Client: The target is the bacterial nucleoid-associated protein HY743_03165, and the site is a glycine-rich loop with the strands and acidic helix around it.

The target sequence is: MGRAFREGGTPVKNLSGLMKQAQKLQSKMAEMQAEVGNRTVTAQAGGGMVEAVVNGRLELVSLRIDPEVANPDDVDMLQDLILAAVNEMQIPGLF

My starting antibody Fv is: VH: QVQLQESGPGLVAPSQSLSITCTVSGFSDSGRRENWVRQPPGKGLEWLGMILTDGRTNYNSALKSRLSISKDNSKSQVFLKMNSLHTDDTARYYCARFRRLGFDYWGQGTTLTVSS VL: DIVLTQSPASLSASVGETVTITCRASGNVGNVVAWYQQKQGKSPQLLVYYVSKPADGVPSRFSGSGSGTQYSLKINSLQPEDFGSYYCQHAFFKEFTFGGGTKLEIK

Backbone model:
Amino acid sequence: MGRAFREGGTPVKNLSGLMKQAQKLQSKMAEMQAEVGNRTVTAQAGGGMVEAVVNGRLELVSLRIDPEVANPDDVDMLQDLILAAVNEMQIPGLF
Amino acid sequence: QVQLQESGPGLVAPSQSLSITCTVSGFSDSGRRENWVRQPPGKGLEWLGMILTDGRTNYNSALKSRLSISKDNSKSQVFLKMNSLHTDDTARYYCARFRRLGFDYWGQGTTLTVSS
Amino acid sequence: DIVLTQSPASLSASVGETVTITCRASGNVGNVVAWYQQKQGKSPQLLVYYVSKPADGVPSRFSGSGSGTQYSLKINSLQPEDFGSYYCQHAFFKEFTFGGGTKLEIK
Repeated sequence: MGRAFREGGTPVKNLSGLMKQAQKLQSKMAEMQAEVGNRTVTAQAGGGMVEAVVNGRLELVSLRIDPEVANPDDVDMLQDLILAAVNEMQIPGLF
Repeated sequence: QVQLQESGPGLVAPSQSLSITCTVSGFSDSGRRENWVRQPPGKGLEWLGMILTDGRTNYNSALKSRLSISKDNSKSQVFLKMNSLHTDDTARYYCARFRRLGFDYWGQGTTLTVSS
Repeated sequence: DIVLTQSPASLSASVGETVTITCRASGNVGNVVAWYQQKQGKSPQLLVYYVSKPADGVPSRFSGSGSGTQYSLKINSLQPEDFGSYYCQHAFFKEFTFGGGTKLEIK
């Protein structure tokens, strides 16, 4: 502890209790981060032709593509739809 | 050849409910994303909603509380229900198939008049 | 909600002229923009999808262009059968929106 405790005055008197509370807080924060990271949001592009699911860690969990937009001759169109679905998950208030 | 045909009541009183049926026929009926679009007399087009291939629905958020879209695959039919009708709901109602990122087939539409 | 603003609201032109109708989106619509023609008393017909791809059977005098929030439909060498109303439409998200329409009258 760089600076001494304010009211405690003595590092030895409060050190064991503070270290225990710090470890408890660290464990609690890790649990909260894991819970937020596991939440998912779904977005669609092209009226549901592409559907993307992203979690709170910003990982793409799943991607569904309707066969009607999966034509080899229209790869650029499919790429734009995928980007649209994934990027629209950046909506404020997500998670 | 894909064909869509709407059928509905024609005339309905205010505060009552509308039920319109779209009958789909033809051999190229994969990827069924039927949509409802309406057009008041002398005005533009307004999208109402869509039913996805898996039966989920997307609605115009301004009308969502009054709309219900459903289908019966065994009869190749899609249904539009609209509650609490107003005179402003007077319009021609179309069903249309959404494919290749556009409405490539449209029915002839059916006219609904909401009048007391 | 995305709003599509078409201009002009109405347009008069002569056979053989070239006209351009514009569609401005209030936000990014990812190039998922279509154009429709509606002749008086008829159902709409798809002209163009995904900005510039022609629908089946559409004459080459119809062409679409644009990106971002600005899109256009161009009609080269206007024909008598081209009069009517034109609508842009986006299909970017799960909700779709039509533009307000442009009425094209032939002089």

How do they meet?

Consultant: The structures and binding effects I describe are all predicted, not measured. H: and L: mark the antibody's heavy and light chains, target residues have no prefix, and numbering is sequential along each chain.

The backbone of L:A91, L:F92 and L:F93 in CDR-L3 hydrogen-bonds to G46 and G47 in the glycine loop. H:L101 and L:Y50 lie against the helix, while salt bridges join H:R33 to D66, H:D54 to R64, H:R56 to E51, H:R99 to E68 and L:K53 to D74.

Client: What does H:N58->D/H:F98->L do?

Consultant: This mutant ranks about level with the start, which stays the baseline. In CDR-H2, aspartate loses the asparagine's hydrogen bond to Q44. In CDR-H3, leucine keeps the phenylalanine's hydrophobic contact with M49 but no longer reaches G46. Neither lost contact seems essential.

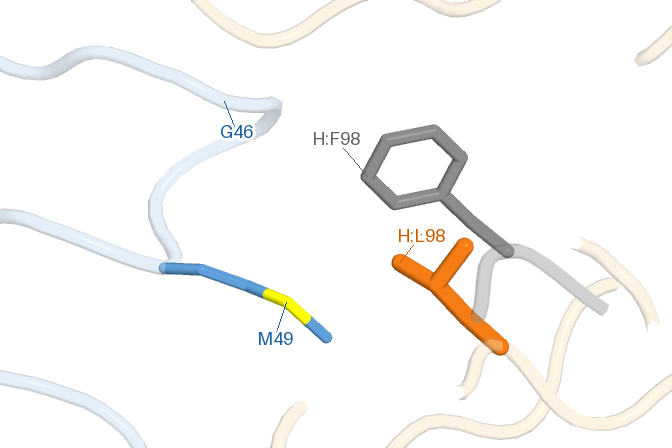
H:F98->L beside G46 and M49, with the old side chain gray, the new one orange and target residues blue. Only one of the repeated predictions is pictured each time, with dashes for its possible hydrogen bonds; the text goes by what most predictions agree on, which may be fewer bonds.

Client: And H:S30->Y?

Consultant: The prediction hardly moves, so serine stays. It has no steady target contact from its place in CDR-H1, and the much larger tyrosine only grazes E68, probably burying too little surface to matter.

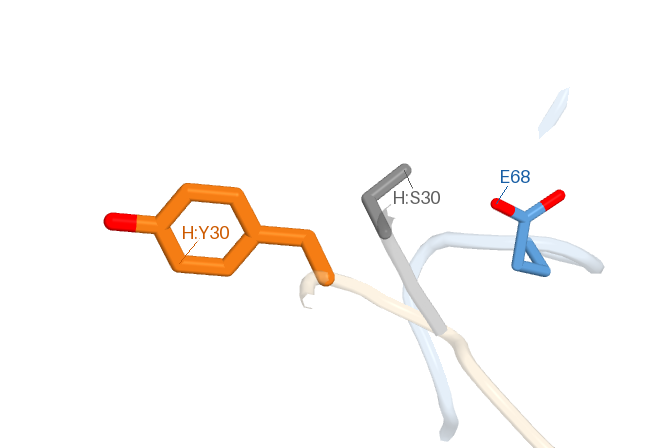
H:S30->Y shown with target residue E68.

Client: How does H:R99->K fare?

Consultant: It ties with the baseline in silico and is not kept. Lysine reproduces this CDR-H3 arginine's packing and salt bridge with E68, as one long, positive side chain often can for another.

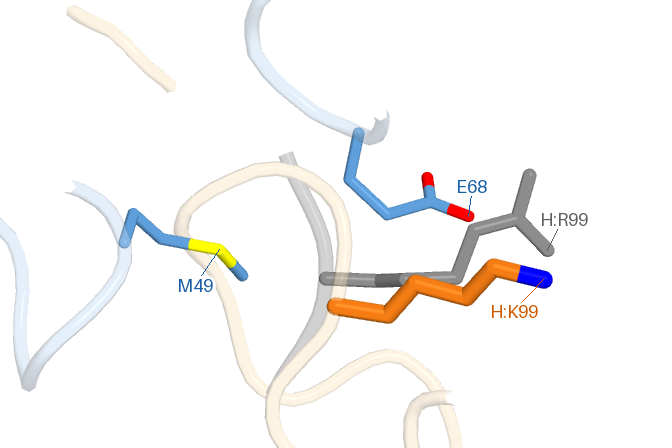
H:R99->K with the target's M49 and E68.

Client: What about H:F98->P?

Consultant: The modelled interface improves, and this mutant becomes the baseline. Proline keeps the M49 contact and gives up G46. Elsewhere, H:R100 now meets D74, and L:Y50 rests against D76 and hydrogen-bonds to its backbone, while H:R99 lets go of E68 and H:R33 loses its bond to G47. Proline restricts the backbone, so it may reshape CDR-H3 to its neighbors' benefit; its own contacts do not explain the gain.

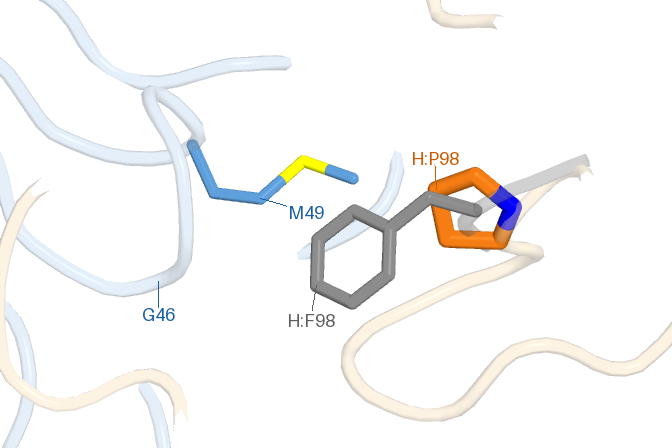
H:F98->P alongside target residues G46 and M49.

Client: What happens with L:K94->F?

Consultant: It ranks far lower and is dropped. The CDR-L3 lysine lies against Q44, but with phenylalanine the complex has no reliable predicted arrangement, so there are no new contacts to interpret.

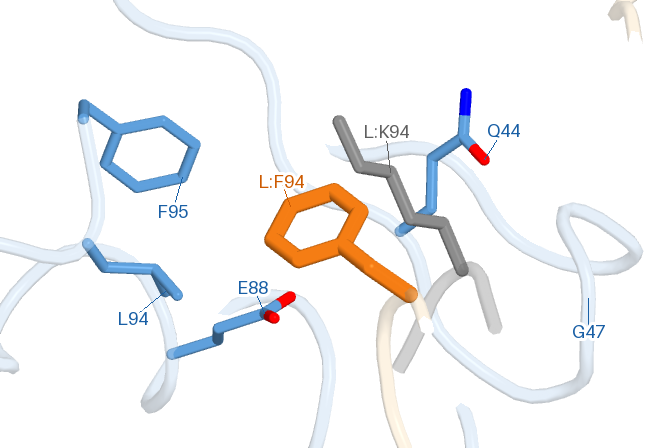
L:K94->F with the target's Q44, G47, E88, L94 and F95.

Client: And L:Y50->P?

Consultant: The computed result is about even, and the baseline stands. The CDR-L2 tyrosine covers D76, M77 and D80, hydrogen-bonding to D80 and the D76 backbone; proline has no steady target contact. L:K53 also loses its D74 salt bridge. New hydrogen bonds from H:R56 to G48 and H:R100 to E68 may compensate. A residue can look well connected and still be replaceable.

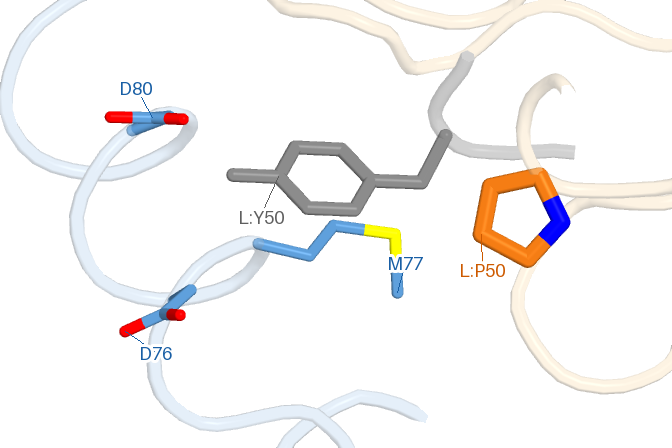
L:Y50->P shown with D76, M77 and D80 of the target.

Client: What is predicted for H:N58->R/L:F96->N?

Consultant: The pair underperforms in silico and is set aside. Arginine trades the Q44 hydrogen bond for one to the T42 backbone and a salt bridge with E88. In CDR-L3, asparagine only brushes Q44 and G47, where phenylalanine sits against G47. The antibody shifts on the target, and H:R56 loses its E51 salt bridge. That rearrangement may cost more than the new bonds return, though neither substitution can be blamed alone.

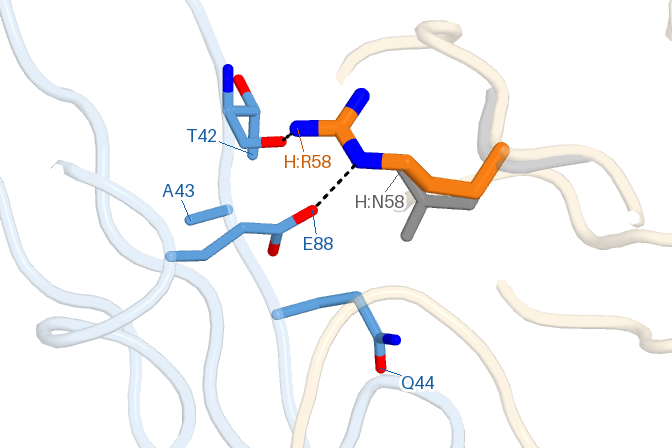
H:N58->R with T42, A43, Q44 and E88, the old binder laid onto the new pose.

Client: How about H:L101->I/L:Y50->M?

Consultant: The modelled interface deteriorates sharply, so neither is kept. In CDR-H3, isoleucine retains G46, M49 and L81 but loses M77. Methionine touches M77, D80 and L81 without the tyrosine's hydrogen bonds. The bonds from L:K53 to the D73 backbone and L:F93 to G46 also disappear. Since proline is tolerated in place of L:Y50, I suspect that isoleucine, branching closer to the backbone, fits this hydrophobic patch poorly, but methionine or the combination could be responsible.

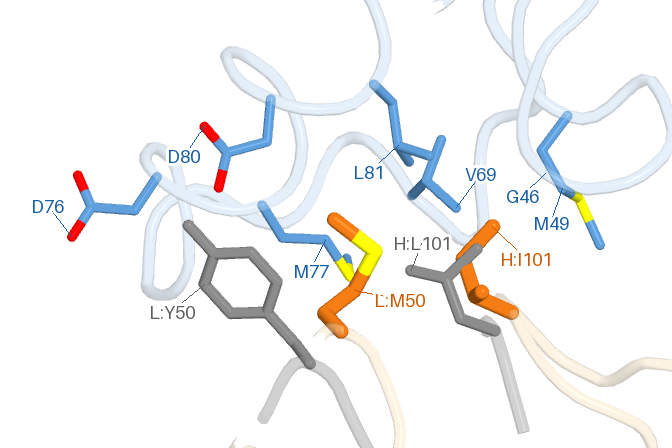
H:L101->I/L:Y50->M among G46, M49, D76, M77, D80 and L81.

Client: What does L:G30->Y/L:F92->V do?

Consultant: It comes out ahead in the prediction, and both substitutions join the baseline. In CDR-L1, glycine scarcely reaches D80, whereas tyrosine spreads over D80, L83 and A84 on the helix. Valine gives up the phenylalanine's A84 contact but restores that position's backbone hydrogen bond to G46. L:F93 picks up A84 and the framework residue L:Y49 bonds to D74, while L:F96 leaves G47. Fuller helix coverage and a better seated CDR-L3 are both plausible causes, and the pair does not separate them.

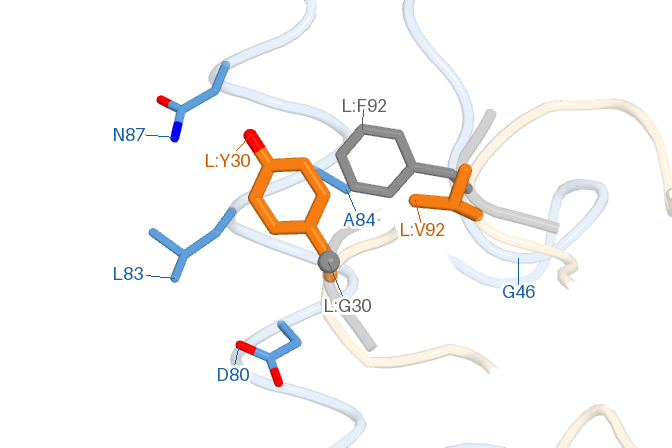
L:G30->Y/L:F92->V with the target's G46, D80, L83, A84 and N87.

Client: And L:Y30->N?

Consultant: It ranks about the same, so tyrosine remains. Asparagine loses L83 but still touches A84 and hydrogen-bonds to the D80 backbone. An aromatic ring therefore seems optional here, perhaps because a polar bond can stand in for some of the packing.

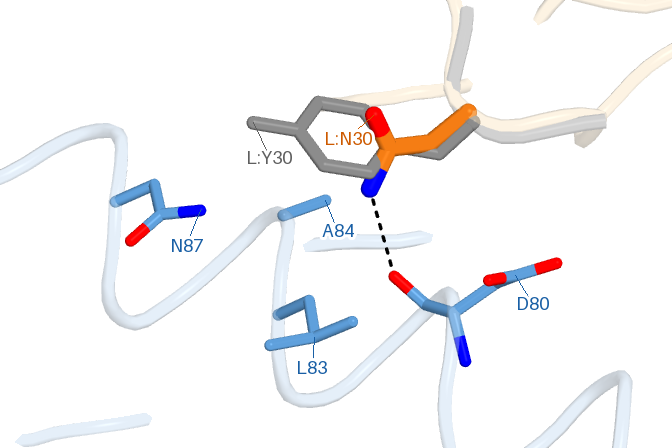
L:Y30->N beside D80, L83, A84 and N87.

Client: How does L:K94->F behave on this baseline?

Consultant: It is computed to be unfavorable, and lysine stays. Phenylalanine keeps the Q44 contact and adds E88, while H:R33 switches its salt bridge from E68 to D66. The substitution does poorly on both backgrounds, which suggests that a flexible, positive side chain suits this polar, acidic edge better than a hydrophobic ring.

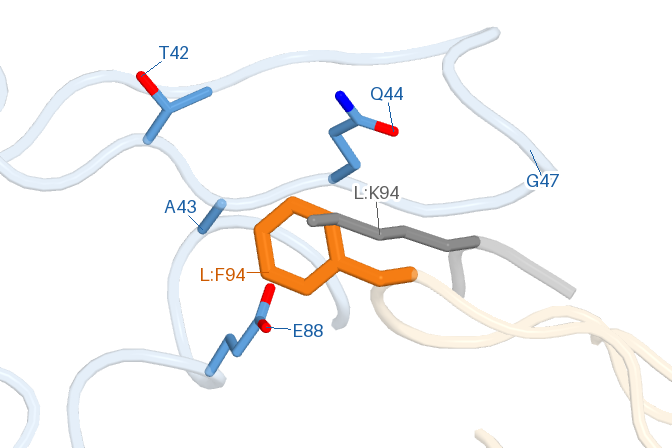
L:K94->F shown with T42, A43, Q44, G47 and E88.

Client: What about L:F93->Y?

Consultant: The prediction is essentially unchanged, as is the baseline. Tyrosine preserves the backbone bond to G47 and the contact with E88, but loses the G46 bond and the A84 contact. Its added hydroxyl finds no evident partner.

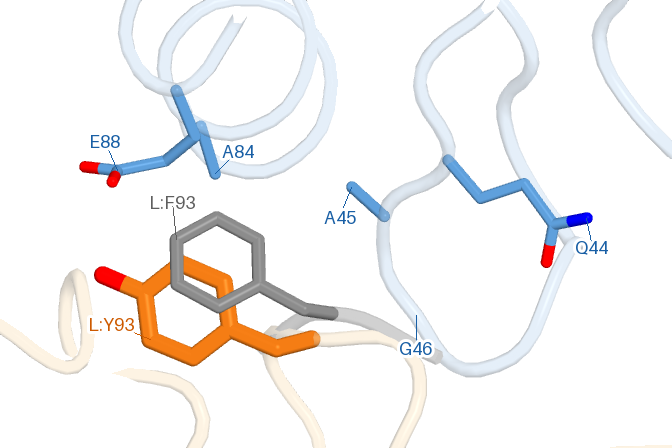
L:F93->Y with target residues Q44, A45, G46, A84 and E88.

Client: And H:R100->K/L:A91->S?

Consultant: Together they are computed to be neutral and are not carried forward. Lysine keeps the CDR-H3 arginine's packing and salt bridge with D74, adding contact with M77 and a backbone hydrogen bond to E68. Serine bonds to G46 just as alanine does, through main-chain atoms that both share.

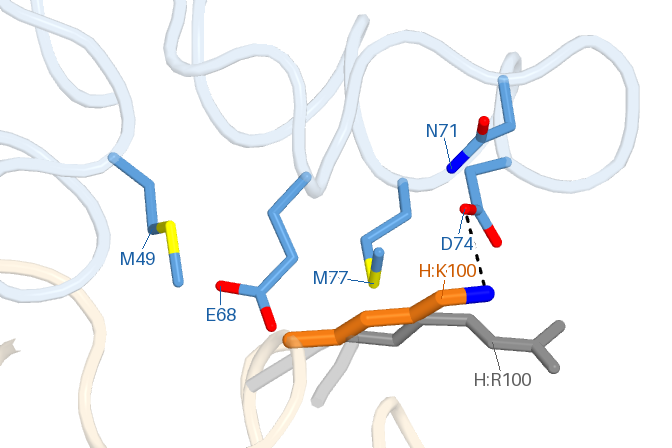
H:R100->K among M49, E68, N71, D74 and M77.

Client: What comes of H:P98->Y/L:F93->Y?

Consultant: This mutant ranks alongside the baseline without replacing it. In the current baseline H:P98 only skims E68, whereas tyrosine there rests on M49. L:Y93 keeps G47, A84 and E88 but loses the backbone bond to G46. H:R33 turns from E68 toward G48 and M49, so gains and losses may cancel.

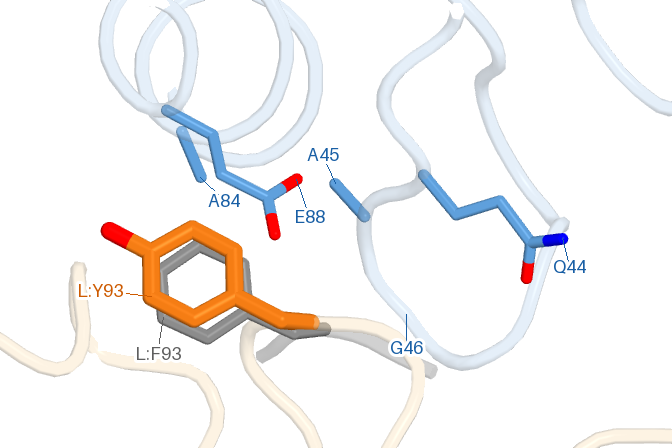
L:F93->Y beside the target's Q44, A45, G46, A84 and E88.

Client: What does H:R100->K do alone?

Consultant: It makes no clear difference in silico, so arginine stays. The D74 salt bridge survives, and lysine adds contacts with E68 and M77. L:N31 gains a hydrogen bond to D80 as L:Y49 loses its bond to D74. Either positive residue appears to suit this acidic patch.

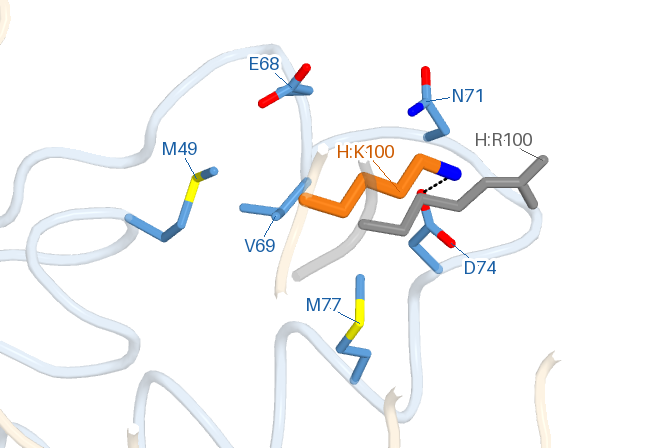
H:R100->K with M49, E68, V69, N71, D74 and M77.

Client: And H:P98->Y by itself?

Consultant: The modelled interface holds steady, and proline is retained. Tyrosine again replaces a faint E68 contact with packing against M49, while H:R33 exchanges its E68 salt bridge for hydrogen bonds to the G47 and G48 backbone. Since an aromatic ring does as well as proline on this baseline, the earlier gain is hard to attribute simply to removing bulk.

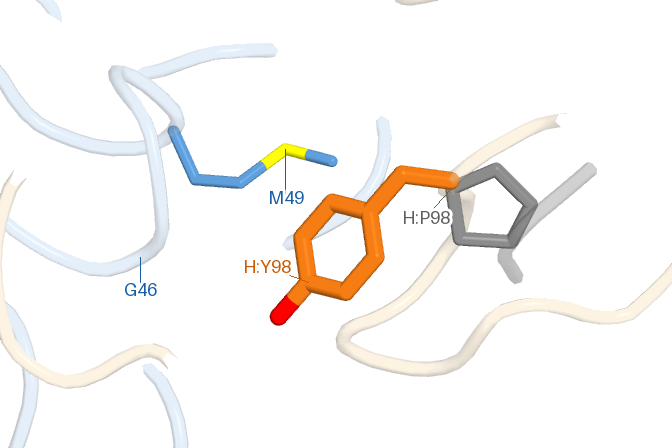
H:P98->Y next to target residues G46 and M49.

Client: How does H:R100->Q compare?

Consultant: It comes out even in the prediction and is not adopted. Glutamine replaces the D74 salt bridge with a hydrogen bond, and also lies against E68 and bonds to its backbone. L:Y49 loses its D74 bond. The charge appears dispensable when a long polar side chain can still reach these residues.

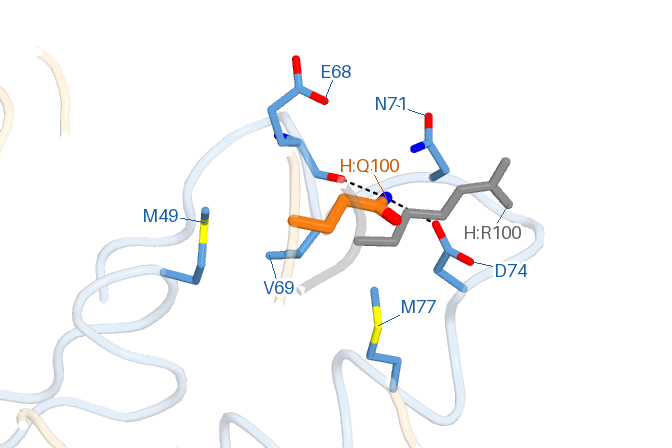
H:R100->Q among M49, E68, V69, N71, D74 and M77.

Client: What about H:T53->P/H:P98->Y?

Consultant: The pair ranks neither clearly higher nor lower, leaving the baseline in place. At H:53 in CDR-H2, neither threonine nor proline steadily touches the target. Tyrosine meets M49 and H:R33 turns toward the glycine loop, just as with H:P98->Y alone, so the new proline seems to contribute little.

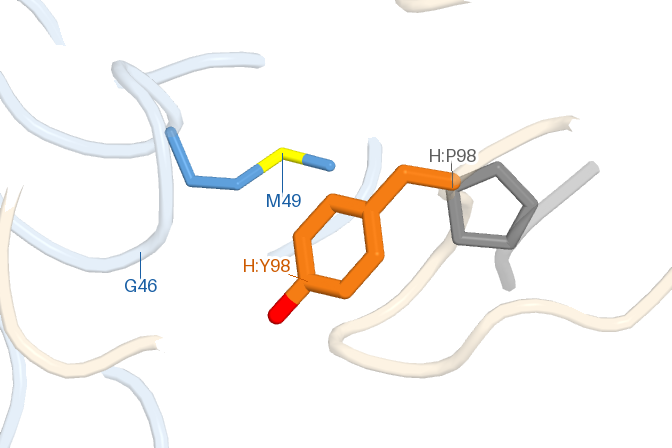
H:P98->Y shown with the target's G46 and M49.

Client: Which design is best overall?

Consultant: The one carrying H:F98->P/L:G30->Y/L:F92->V. It ranks far higher than the start, although confidence in its predicted interface is only moderate.

Its sequence is: VH: QVQLQESGPGLVAPSQSLSITCTVSGFSDSGRRENWVRQPPGKGLEWLGMILTDGRTNYNSALKSRLSISKDNSKSQVFLKMNSLHTDDTARYYCARPRRLGFDYWGQGTTLTVSS VL: DIVLTQSPASLSASVGETVTITCRASGNVYNVVAWYQQKQGKSPQLLVYYVSKPADGVPSRFSGSGSGTQYSLKINSLQPEDFGSYYCQHAVFKEFTFGGGTKLEIK

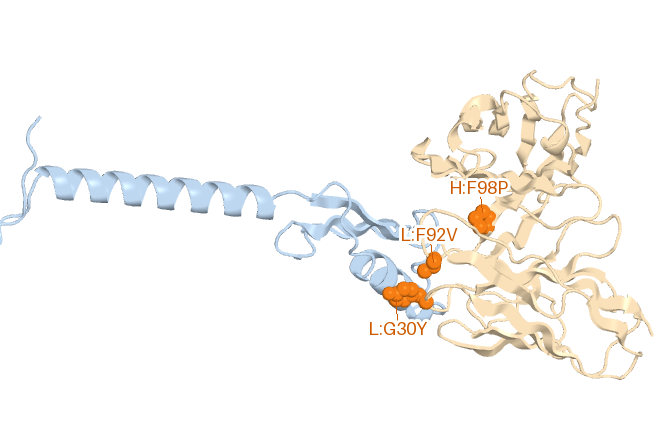
The whole final complex, target pale blue and binder pale orange, with the side chains of H:F98->P/L:G30->Y/L:F92->V as orange spheres.

Client: So what does this target want from a binder?

Consultant: The predictions favor a CDR-L3 whose backbone, from L:91 to L:93, pairs with G46 and G47, with packing against the neighboring helix. Leucine at H:101 spans G46 and L81. With valine at L:92, either tyrosine or asparagine at L:30 serves to reach D80 and A84. Proline at H:98 is favored over the starting phenylalanine, though tyrosine matches it in the final background.

Around that core, the favored design meets a mostly acidic rim with positive or hydrogen-bonding side chains: H:R33 at E68, H:R56 at E51, L:K53 at D74 and D76, and arginine, lysine or glutamine at H:100 for D74. H:D54 pairs with the basic R64. Of these, only H:100 is varied, so the others' importance is inferred from contacts.

The predictions argue for keeping lysine at L:94 beside Q44 and avoiding phenylalanine there. They also disfavor H:L101->I/L:Y50->M, which loses hydrogen bonds at both helix and loop, and H:N58->R/L:F96->N, which gains a salt bridge but shifts the antibody on its site.